# Editing a minibinder against a MarR family regulator

The target is a MarR family DNA-binding transcriptional regulator from *Microlunatus sagamiharensis*.

Target sequence: MRASSEQVGDDGGTAGLDPLRLDEQLCFALYSASNAVIRTYRPLLGALGLTYPQYIVLMALWERDDLTVTELAARLDLPVHGLSPILDRLSRERLLERKPDPQDGRLRRLTLTDAGRALEQQAARAQAQVVEHSRFDAVRIERLRDELHVLTSQLQDPQEGPPPGDR

Starting binder: GVTVEMVKKAIQNEKFKKFSKEQASLFNLEEDDPEYAVYVKLVAEYILRKIADSKSPEEARKLLKEVFGDYADDLDEVIEEYFEEQ

Structure prediction before any mutation:
């Protein structure tokens, strides 16, 4: 039985509070956009033999090769244990190598193979196709990315609040 | 080695499903995402290779605990099933 949208009593709140609607919620917009972006990447990365998690691992190494597993985890904001199966798969596919650190044999360093490095150009074409599909120009993409970075930084920093006495 | 049948069996284990869901959440992969099954297979293959490289259930638990910490407690059944079938 479908209930009518009748409310019990008055709304109880202030007249200035709007009802929560999905189309007006930042959290839902981010959720939807993230899913849409990843789904757009999926067939393009699949043609390269990559999933999206594999892609972000490789992207960190294309940015800076010869990382320890701990440095990679920090760069991606992921726990080390979440990366182990992905790193093993990429190693078995001969896209990267895992070597003991010469200064500390307990640490593992990650280096791209020639095949792993060669994938960067193809992945760059996939990224460009996702941007083209979005129909955003480069300025709009950069602005959106920068706004999301700022949002993330502020939500992760418990010491950041509005400056006292100013805006 | 690790066979397709071993992977299929591990993936159907209920504690392994719980483990896999926790690991997939690190990448915002939900069960209805097409990449979820791909990721779960990747994780299962990794775990089964660690088990297969081990000489005993005790060694396998130690190795997987070193990687996954307390999450590895959910892998005991997959470990035991492997060694019972060997």
């Amino acid at each position: 039985m479908r209930a009518s949208s009748e409310q019990v009593g008055d709304d109880g709140g202030t007249a200035g509070l709007d009802p929560l609607r999905l189309d007006e919620q930042l959290c839902f917009a981010l959720y939807s956009a993230s899913n849409a972006v990843i789904r757009t990447y999926r067939p393009l990365l699949g043609a390269l033999g990559l999933t999206y998690p594999q892609y972000i691992v490789l992207m960190a190494l294309w940015e800076r090769d010869d990382l320890t597993v701990t440095e990679l985890a920090a760069r991606l904001d992921l726990p080390v244990h979440g990366l182990s199966p992905i790193l093993d798969r990429l190693s078995r596919e001969r896209l990267l190598e895992r070597k003991p650190d010469p200064q500390d044999g307990r640490l593992r360093r990650l280096t791209l193979t020639d095949a792993g490095r060669a994938l960067e150009q193809q992945a760059a074409r996939a990224q460009a196709q996702v941007v083209e599909h979005s129909r955003f120009d480069a300025v709009r993409i950069e602005r959106l990315r920068d706004e999301l970075h700022v949002l993330t930084s502020q939500l992760q920093d418990p010491q950041e609040g509005p400056p006292p006495g100013d805006r | 080695g690790v066979t397709v049948e071993m992977v299929k069996k591990a993936i159907q284990n209920e504690k392994f499903k719980k483990f896999s869901k926790e690991q997939a959440s690190l990448f915002n992969l939900e069960e209805d995402d097409p990449e979820y099954a791909v990721y779960v297979k990747l994780v299962a293959e990794y775990i089964l290779r660690k088990i297969a490289d081990s000489k005993s259930p005790e060694e396998a638990r130690k190795l997987l605990k070193e990687v996954f910490g307390d999450y590895a407690d959910d892998l005991d059944e997959v470990i035991e099933e492997y060694f019972e079938e060997q």

All structures and effects on binding are computed, not measured, and reflect how a structure prediction model rates the interface.

## Step 1: P34K+Y71A

The starting binder is our first template, the design to beat. Its P34 rests against target R42, and its Y71 against target H81. What happens with lysine and alanine in their places?

Result: The variant is predicted to bind far worse, and the model cannot place it reliably. Lysine may be repelled by R42, and alanine removes an aromatic ring, but either edit could be responsible.

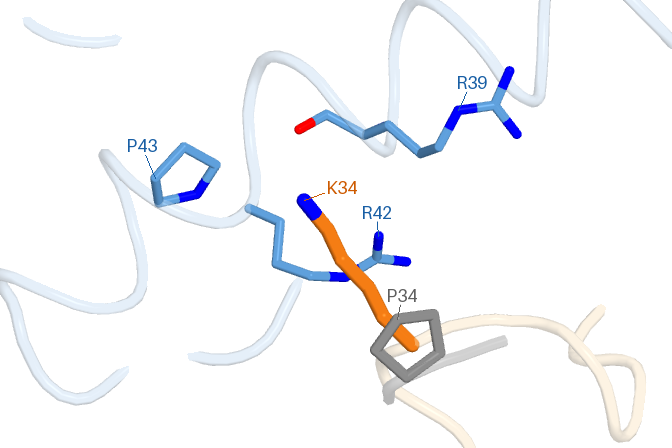
P34K laid onto the earlier pose near target R39, R42 and P43, with the old side chain gray, the new one orange and target residues blue. Here and below, any dashes link polar atoms that lie close in one sampled model; the description keeps to bonds found in a majority of the models.

## Step 2: D33E+F68M

Binder D33, in a loop, forms a salt bridge with target R42, while F68 in helix 4 lies against target H81 and P85. How do a longer acid and a flexible methionine compare?

Result: Predicted affinity is much lower. E33 pairs with target R39 as well as R42, and M68 keeps the same neighbours, so the contacts do not explain the drop.

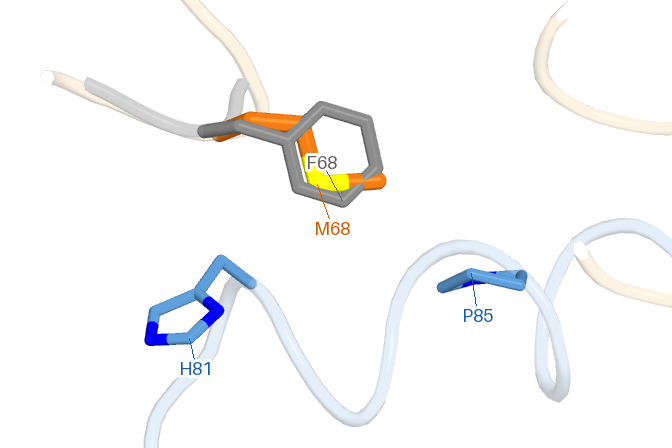
F68M beside target H81 and P85.

## Step 3: R49V

In helix 3, binder R49 pairs with target D88 but also leans on the like-charged R92. What does a small, neutral valine do here?

Result: Predicted binding is about the same, and the template stays. V49 only grazes R92, and the bridge from binder E45 to target R89 also disappears. Relief from repulsion may offset the lost attractions.

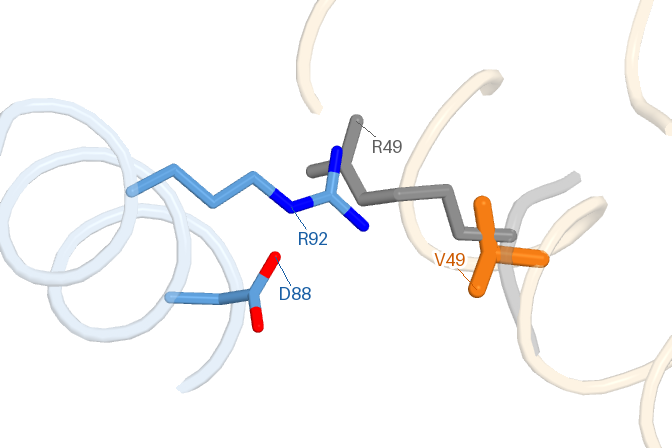
R49V near target D88 and R92.

## Step 4: Y71S

Binder Y71, in helix 5, sets its ring against target H81. What if serine replaces it?

Result: The edit is predicted to impair binding. S71 has no lasting contact with the target. Binder V67 now lies against H81, but apparently does not make up for the ring in this template.

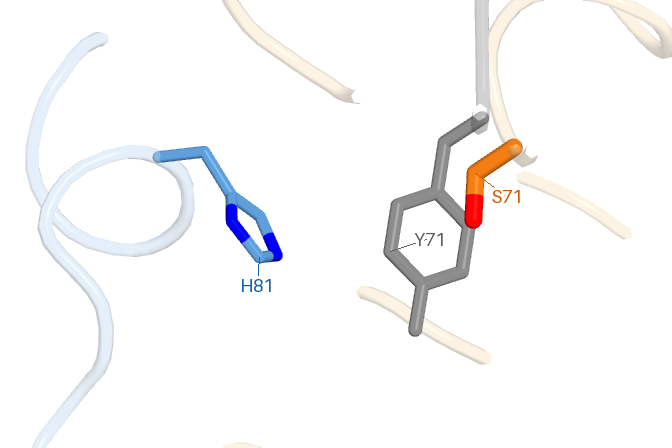
Y71S near target H81.

## Step 5: E35F

Binder E35, early in helix 3, touches target T51, forms a salt bridge with R42 and hydrogen-bonds to the backbone of Y52. How does phenylalanine fare here?

Result: It is far inferior by the score, with no dependable binding pose. A nonpolar ring can make neither polar interaction, which probably explains the loss.

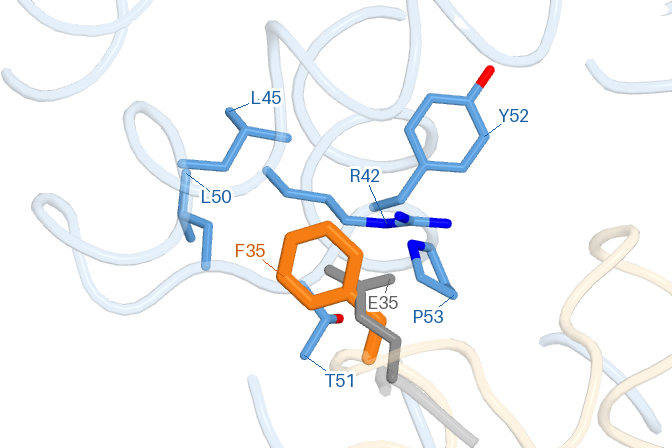
E35F among target R42, L45, L50, T51, Y52 and P53.

## Step 6: V67E+F68Y

In helix 4, binder V67 just brushes target H81 and S84, and F68 contacts H81 and P85. What comes of making both more polar?

Result: The pair is predicted to improve binding and becomes the template. E67 hydrogen-bonds to S84, and Y68 stays against H81 while leaving P85. Binder V38 now meets target T51, and binder Y39 bonds to the backbone of target G82, although binder L42 loses P85 and Y71 loses H81. The new hydrogen bonds plausibly help, but the credit cannot be divided between the edits.

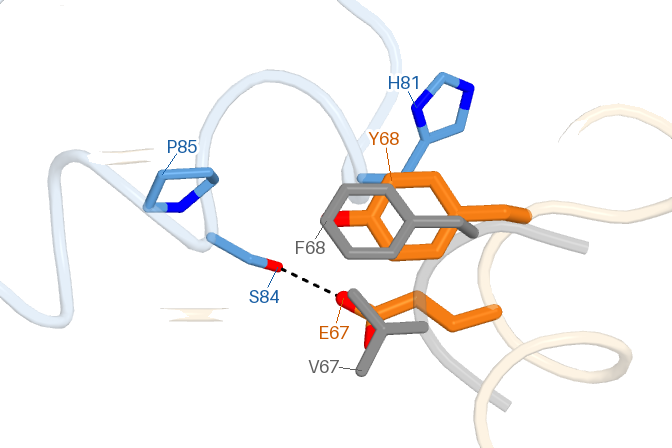
V67E and F68Y beside target H81, S84 and P85.

## Step 7: L42E

Binder L42, in helix 3, now rests on target R89. What happens when this hydrophobic residue becomes an acid?

Result: Predicted affinity is higher, and L42E joins the template. E42 hydrogen-bonds to target Q54 and lies against P85 and R89. Glutamate seems to suit this site because its carbon stem can pack while its tip finds a polar partner, with a positive arginine nearby.

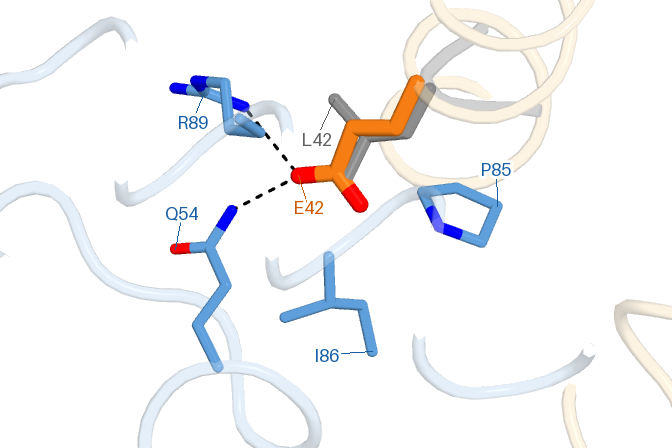
L42E among target Q54, P85, I86 and R89.

## Step 8: E81Q

Binder E81, in helix 5, makes no consistent contact with the target. Does removing its charge matter?

Result: The two designs are about level by the score, so E81 stays. Q81 is likewise off the interface, which probably explains the indifference.

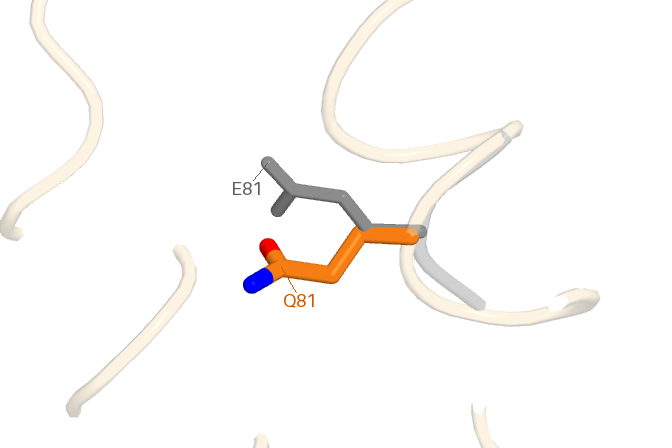
E81Q, with no target residue close enough to draw.

## Step 9: D33Y

Binder D33 holds its salt bridge to target R42. What follows from exchanging it for tyrosine?

Result: This design is predicted to bind better and takes over as the template. Y33 hydrogen-bonds to target N35 and R39 and lies against I38. Binder F27 gains target L83, binder L29 reaches P53, and binder E30 bonds to target Y31, while E35 loses its bond to the Y52 backbone. A large ring with a polar tip appears to seat the loop against more of the target.

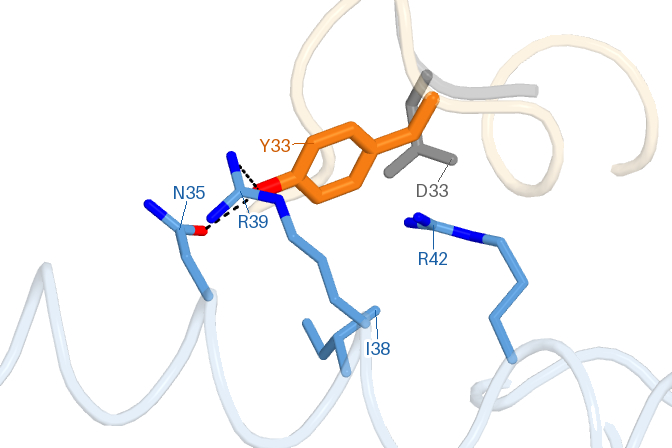
D33Y near target N35, I38, R39 and R42.

## Step 10: L26E+R49Y

Binder L26, in helix 2, touches target P79, and R49 sits by target D88 and R92. What do glutamate and tyrosine bring?

Result: Predicted affinity is lower, so neither is kept. E26 still touches P79, and Y49 rests on R92 without the bridge to D88. Since R49V gave up that bridge with little effect, a charge beside nonpolar P79 is a suspect, though the tyrosine could also be at fault.

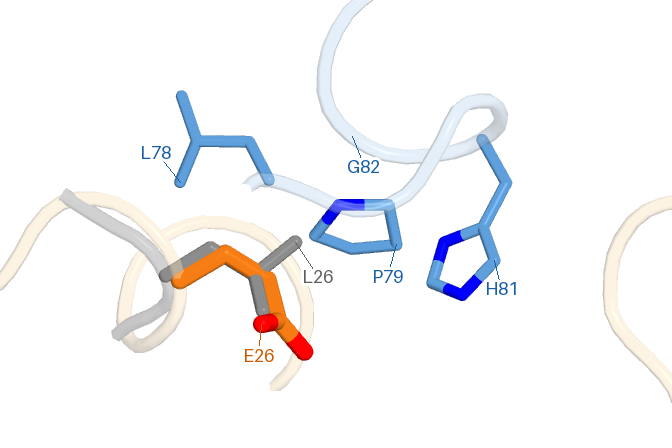
L26E near target L78, P79, H81 and G82.

## Step 11: Y39Q+R49Y

Binder Y39, in helix 3, bonds to the backbone of target G82 and lies against I86, while R49 pairs with target D88. How does glutamine at 39 fare alongside tyrosine at 49?

Result: The variant is predicted to bind much worse. The binder shifts, and neither new residue holds on to the target. Binder F27 loses target G82 and L83, and E35 loses P53. Y39 may help fix the pose, but this pair does not isolate it.

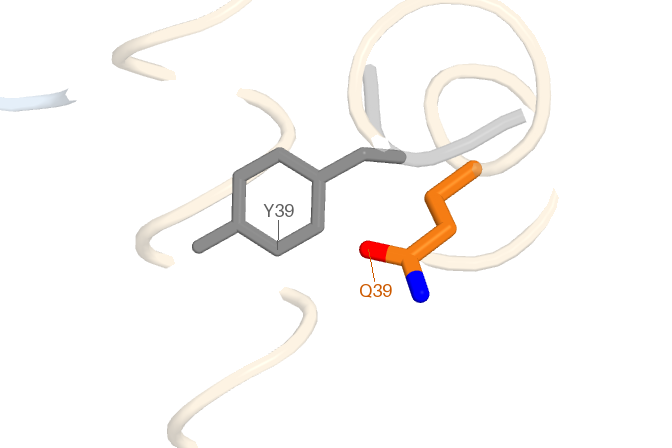
Y39Q, with the old binder laid onto the new pose and no target residue near enough to draw.

## Step 12: Y46F

Binder Y46, in helix 3, lies across target S84, P85 and D88. What happens without its hydroxyl?

Result: Predicted affinity is essentially unchanged, and the template keeps Y46. F46 touches the same residues, suggesting that the ring does the work.

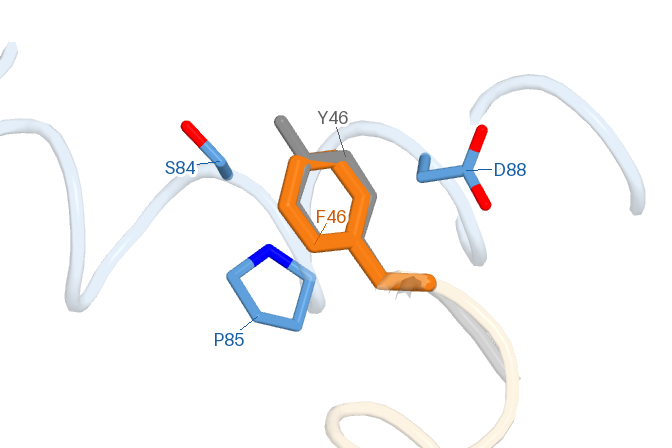
Y46F against target S84, P85 and D88.

## Step 13: E67R

Binder E67 touches target H81 and hydrogen-bonds to S84. What does reversing its charge with arginine do?

Result: The edit is predicted to impair binding severely, and the binder's placement becomes uncertain. Arginine may be too long here, and it cannot accept a hydrogen bond from S84 as glutamate can.

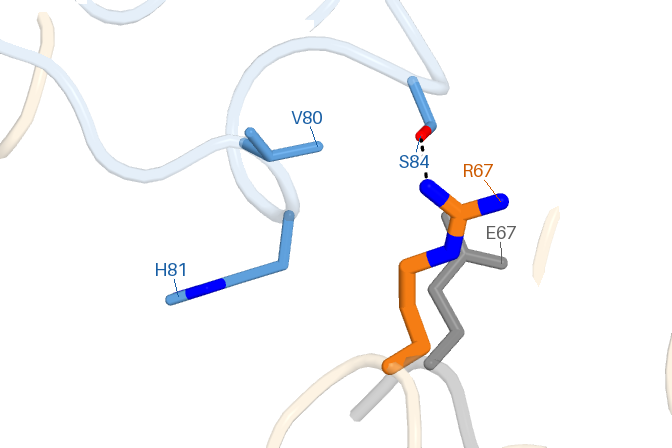
E67R near target V80, H81 and S84.

## Step 14: A52K

Binder A52, in helix 3, has no regular partner on the target. What would lysine change?

Result: The variant is inferior by the score. K52 finds no partner either, and binder E35 loses touch with target P53. The contacts offer no clear cause.

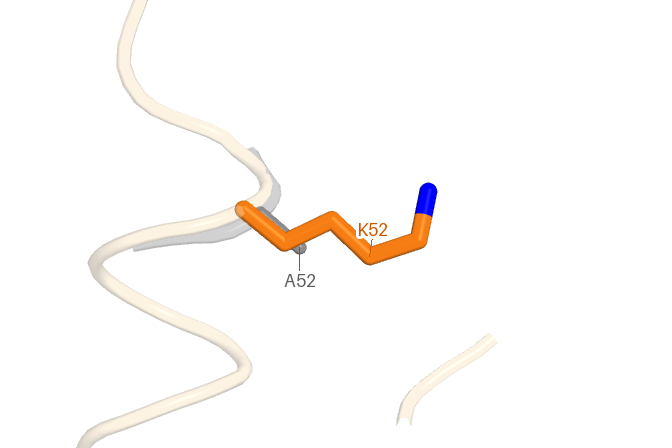
A52K, with no target residue within drawing range.

## Step 15: E42R

Binder E42 bonds to target Q54 and nestles against P85, I86 and R89. How does arginine compare?

Result: Predicted affinity falls sharply, and no trustworthy pose emerges. A bulky positive group beside R89 is probably repelled, consistent with both neutral leucine and negative glutamate faring better.

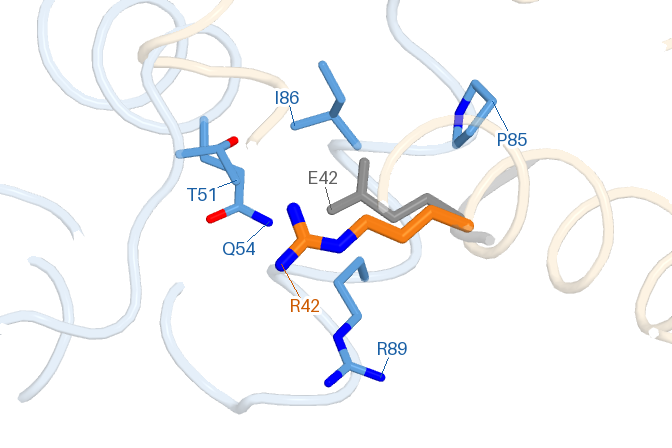
E42R laid onto the earlier pose among target T51, Q54, P85, I86 and R89.

## Step 16: Y39H

Binder Y39 links the backbone of target G82 with the side chain of I86. What about histidine, a smaller polar ring?

Result: It is predicted to bind far worse. H39 loses steady contact and the pose moves, separating binder Q23 from target H81, F27 from L83, and E35 from P53. Like glutamine, histidine probably lacks the reach and hydrophobic surface that tyrosine supplies.

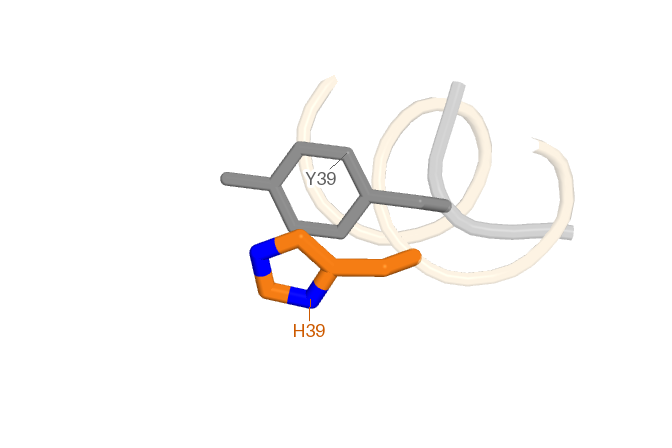
Y39H, with the old binder laid onto the new pose and no target residue close enough to show.

## Step 17: F27I+E35T

Binder F27, in helix 2, fills a largely hydrophobic patch of target P53, I56, L78, G82, L83 and I86. Binder E35 pairs with target R42 and touches T51 and P53. What happens with smaller, branched residues at both?

Result: The pair is far inferior by the score, and the model settles on no reliable pose. Lost hydrophobic bulk and a lost salt bridge are both plausible causes.

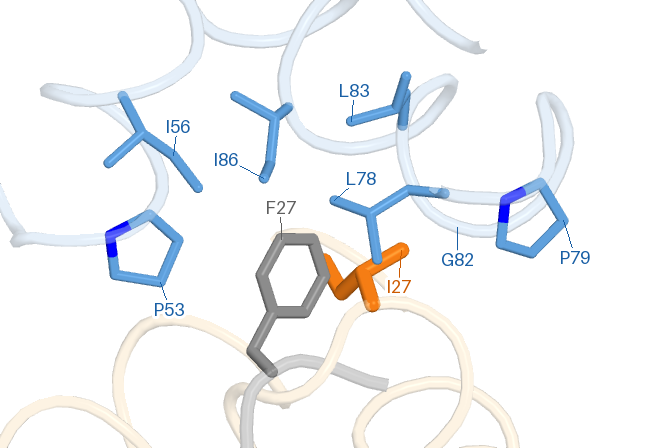
F27I laid onto the earlier pose among target P53, I56, L78, P79, G82, L83 and I86.

## Step 18: F27I+P34W

Binder F27 occupies that same patch, and P34 rests against target R42. How does isoleucine at 27 fare with tryptophan at 34?

Result: Predicted affinity is far lower. I27 retains only L78 and G82, W34 touches R42 and T51, and binder E30 loses its bond to target Y31. An underfilled patch would fit both F27I variants, although that edit is never tested alone.

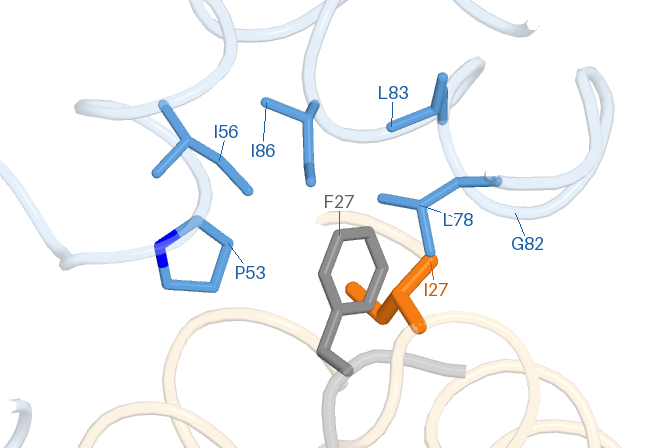
F27I beside target P53, I56, L78, G82, L83 and I86.

## The final design and what the target wants

The best design is the template from step 9, carrying D33Y+L42E+V67E+F68Y. It is predicted to bind far better than the starting binder, with a confidently modelled interface.

Final binder: GVTVEMVKKAIQNEKFKKFSKEQASLFNLEEDYPEYAVYVKEVAEYILRKIADSKSPEEARKLLKEEYGDYADDLDEVIEEYFEEQ

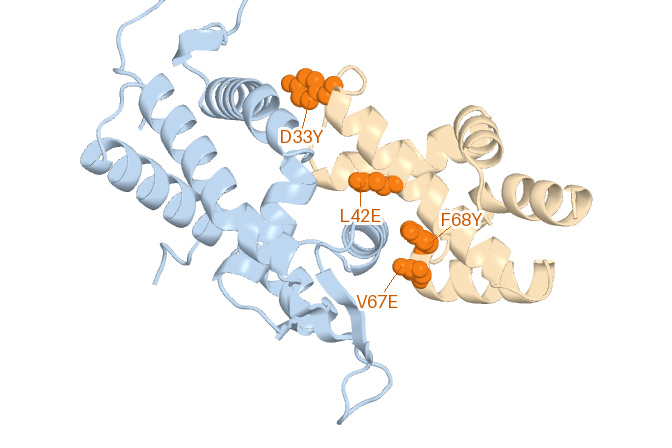
The final complex, with the target pale blue, the binder pale orange and side chains that differ from the start as orange spheres.

The predictions favor aromatic anchors at the centre of the interface. Binder F27 fills the hydrophobic patch around target I56, L78 and I86, and binder Y39 covers I86 while bonding to the G82 backbone. Binder position 46 takes either tyrosine or phenylalanine against target P85. In the loop, binder Y33 is preferred to aspartate, reaching target N35, I38 and R39.

Around these anchors, the predictions favor well-placed glutamates: binder E35 at target R42, binder E42 between target Q54 and R89, and binder E67 at target S84, introduced together with Y68 against H81. Binder positions 49 and 81 tolerate valine and glutamine respectively, with no predicted gain.

They argue against arginine at binder positions 42 and 67, phenylalanine at 35, smaller polar residues at 39 and lysine at 52. Keeping binder L26, F27 and P34 also looks prudent, though that evidence comes only from paired edits.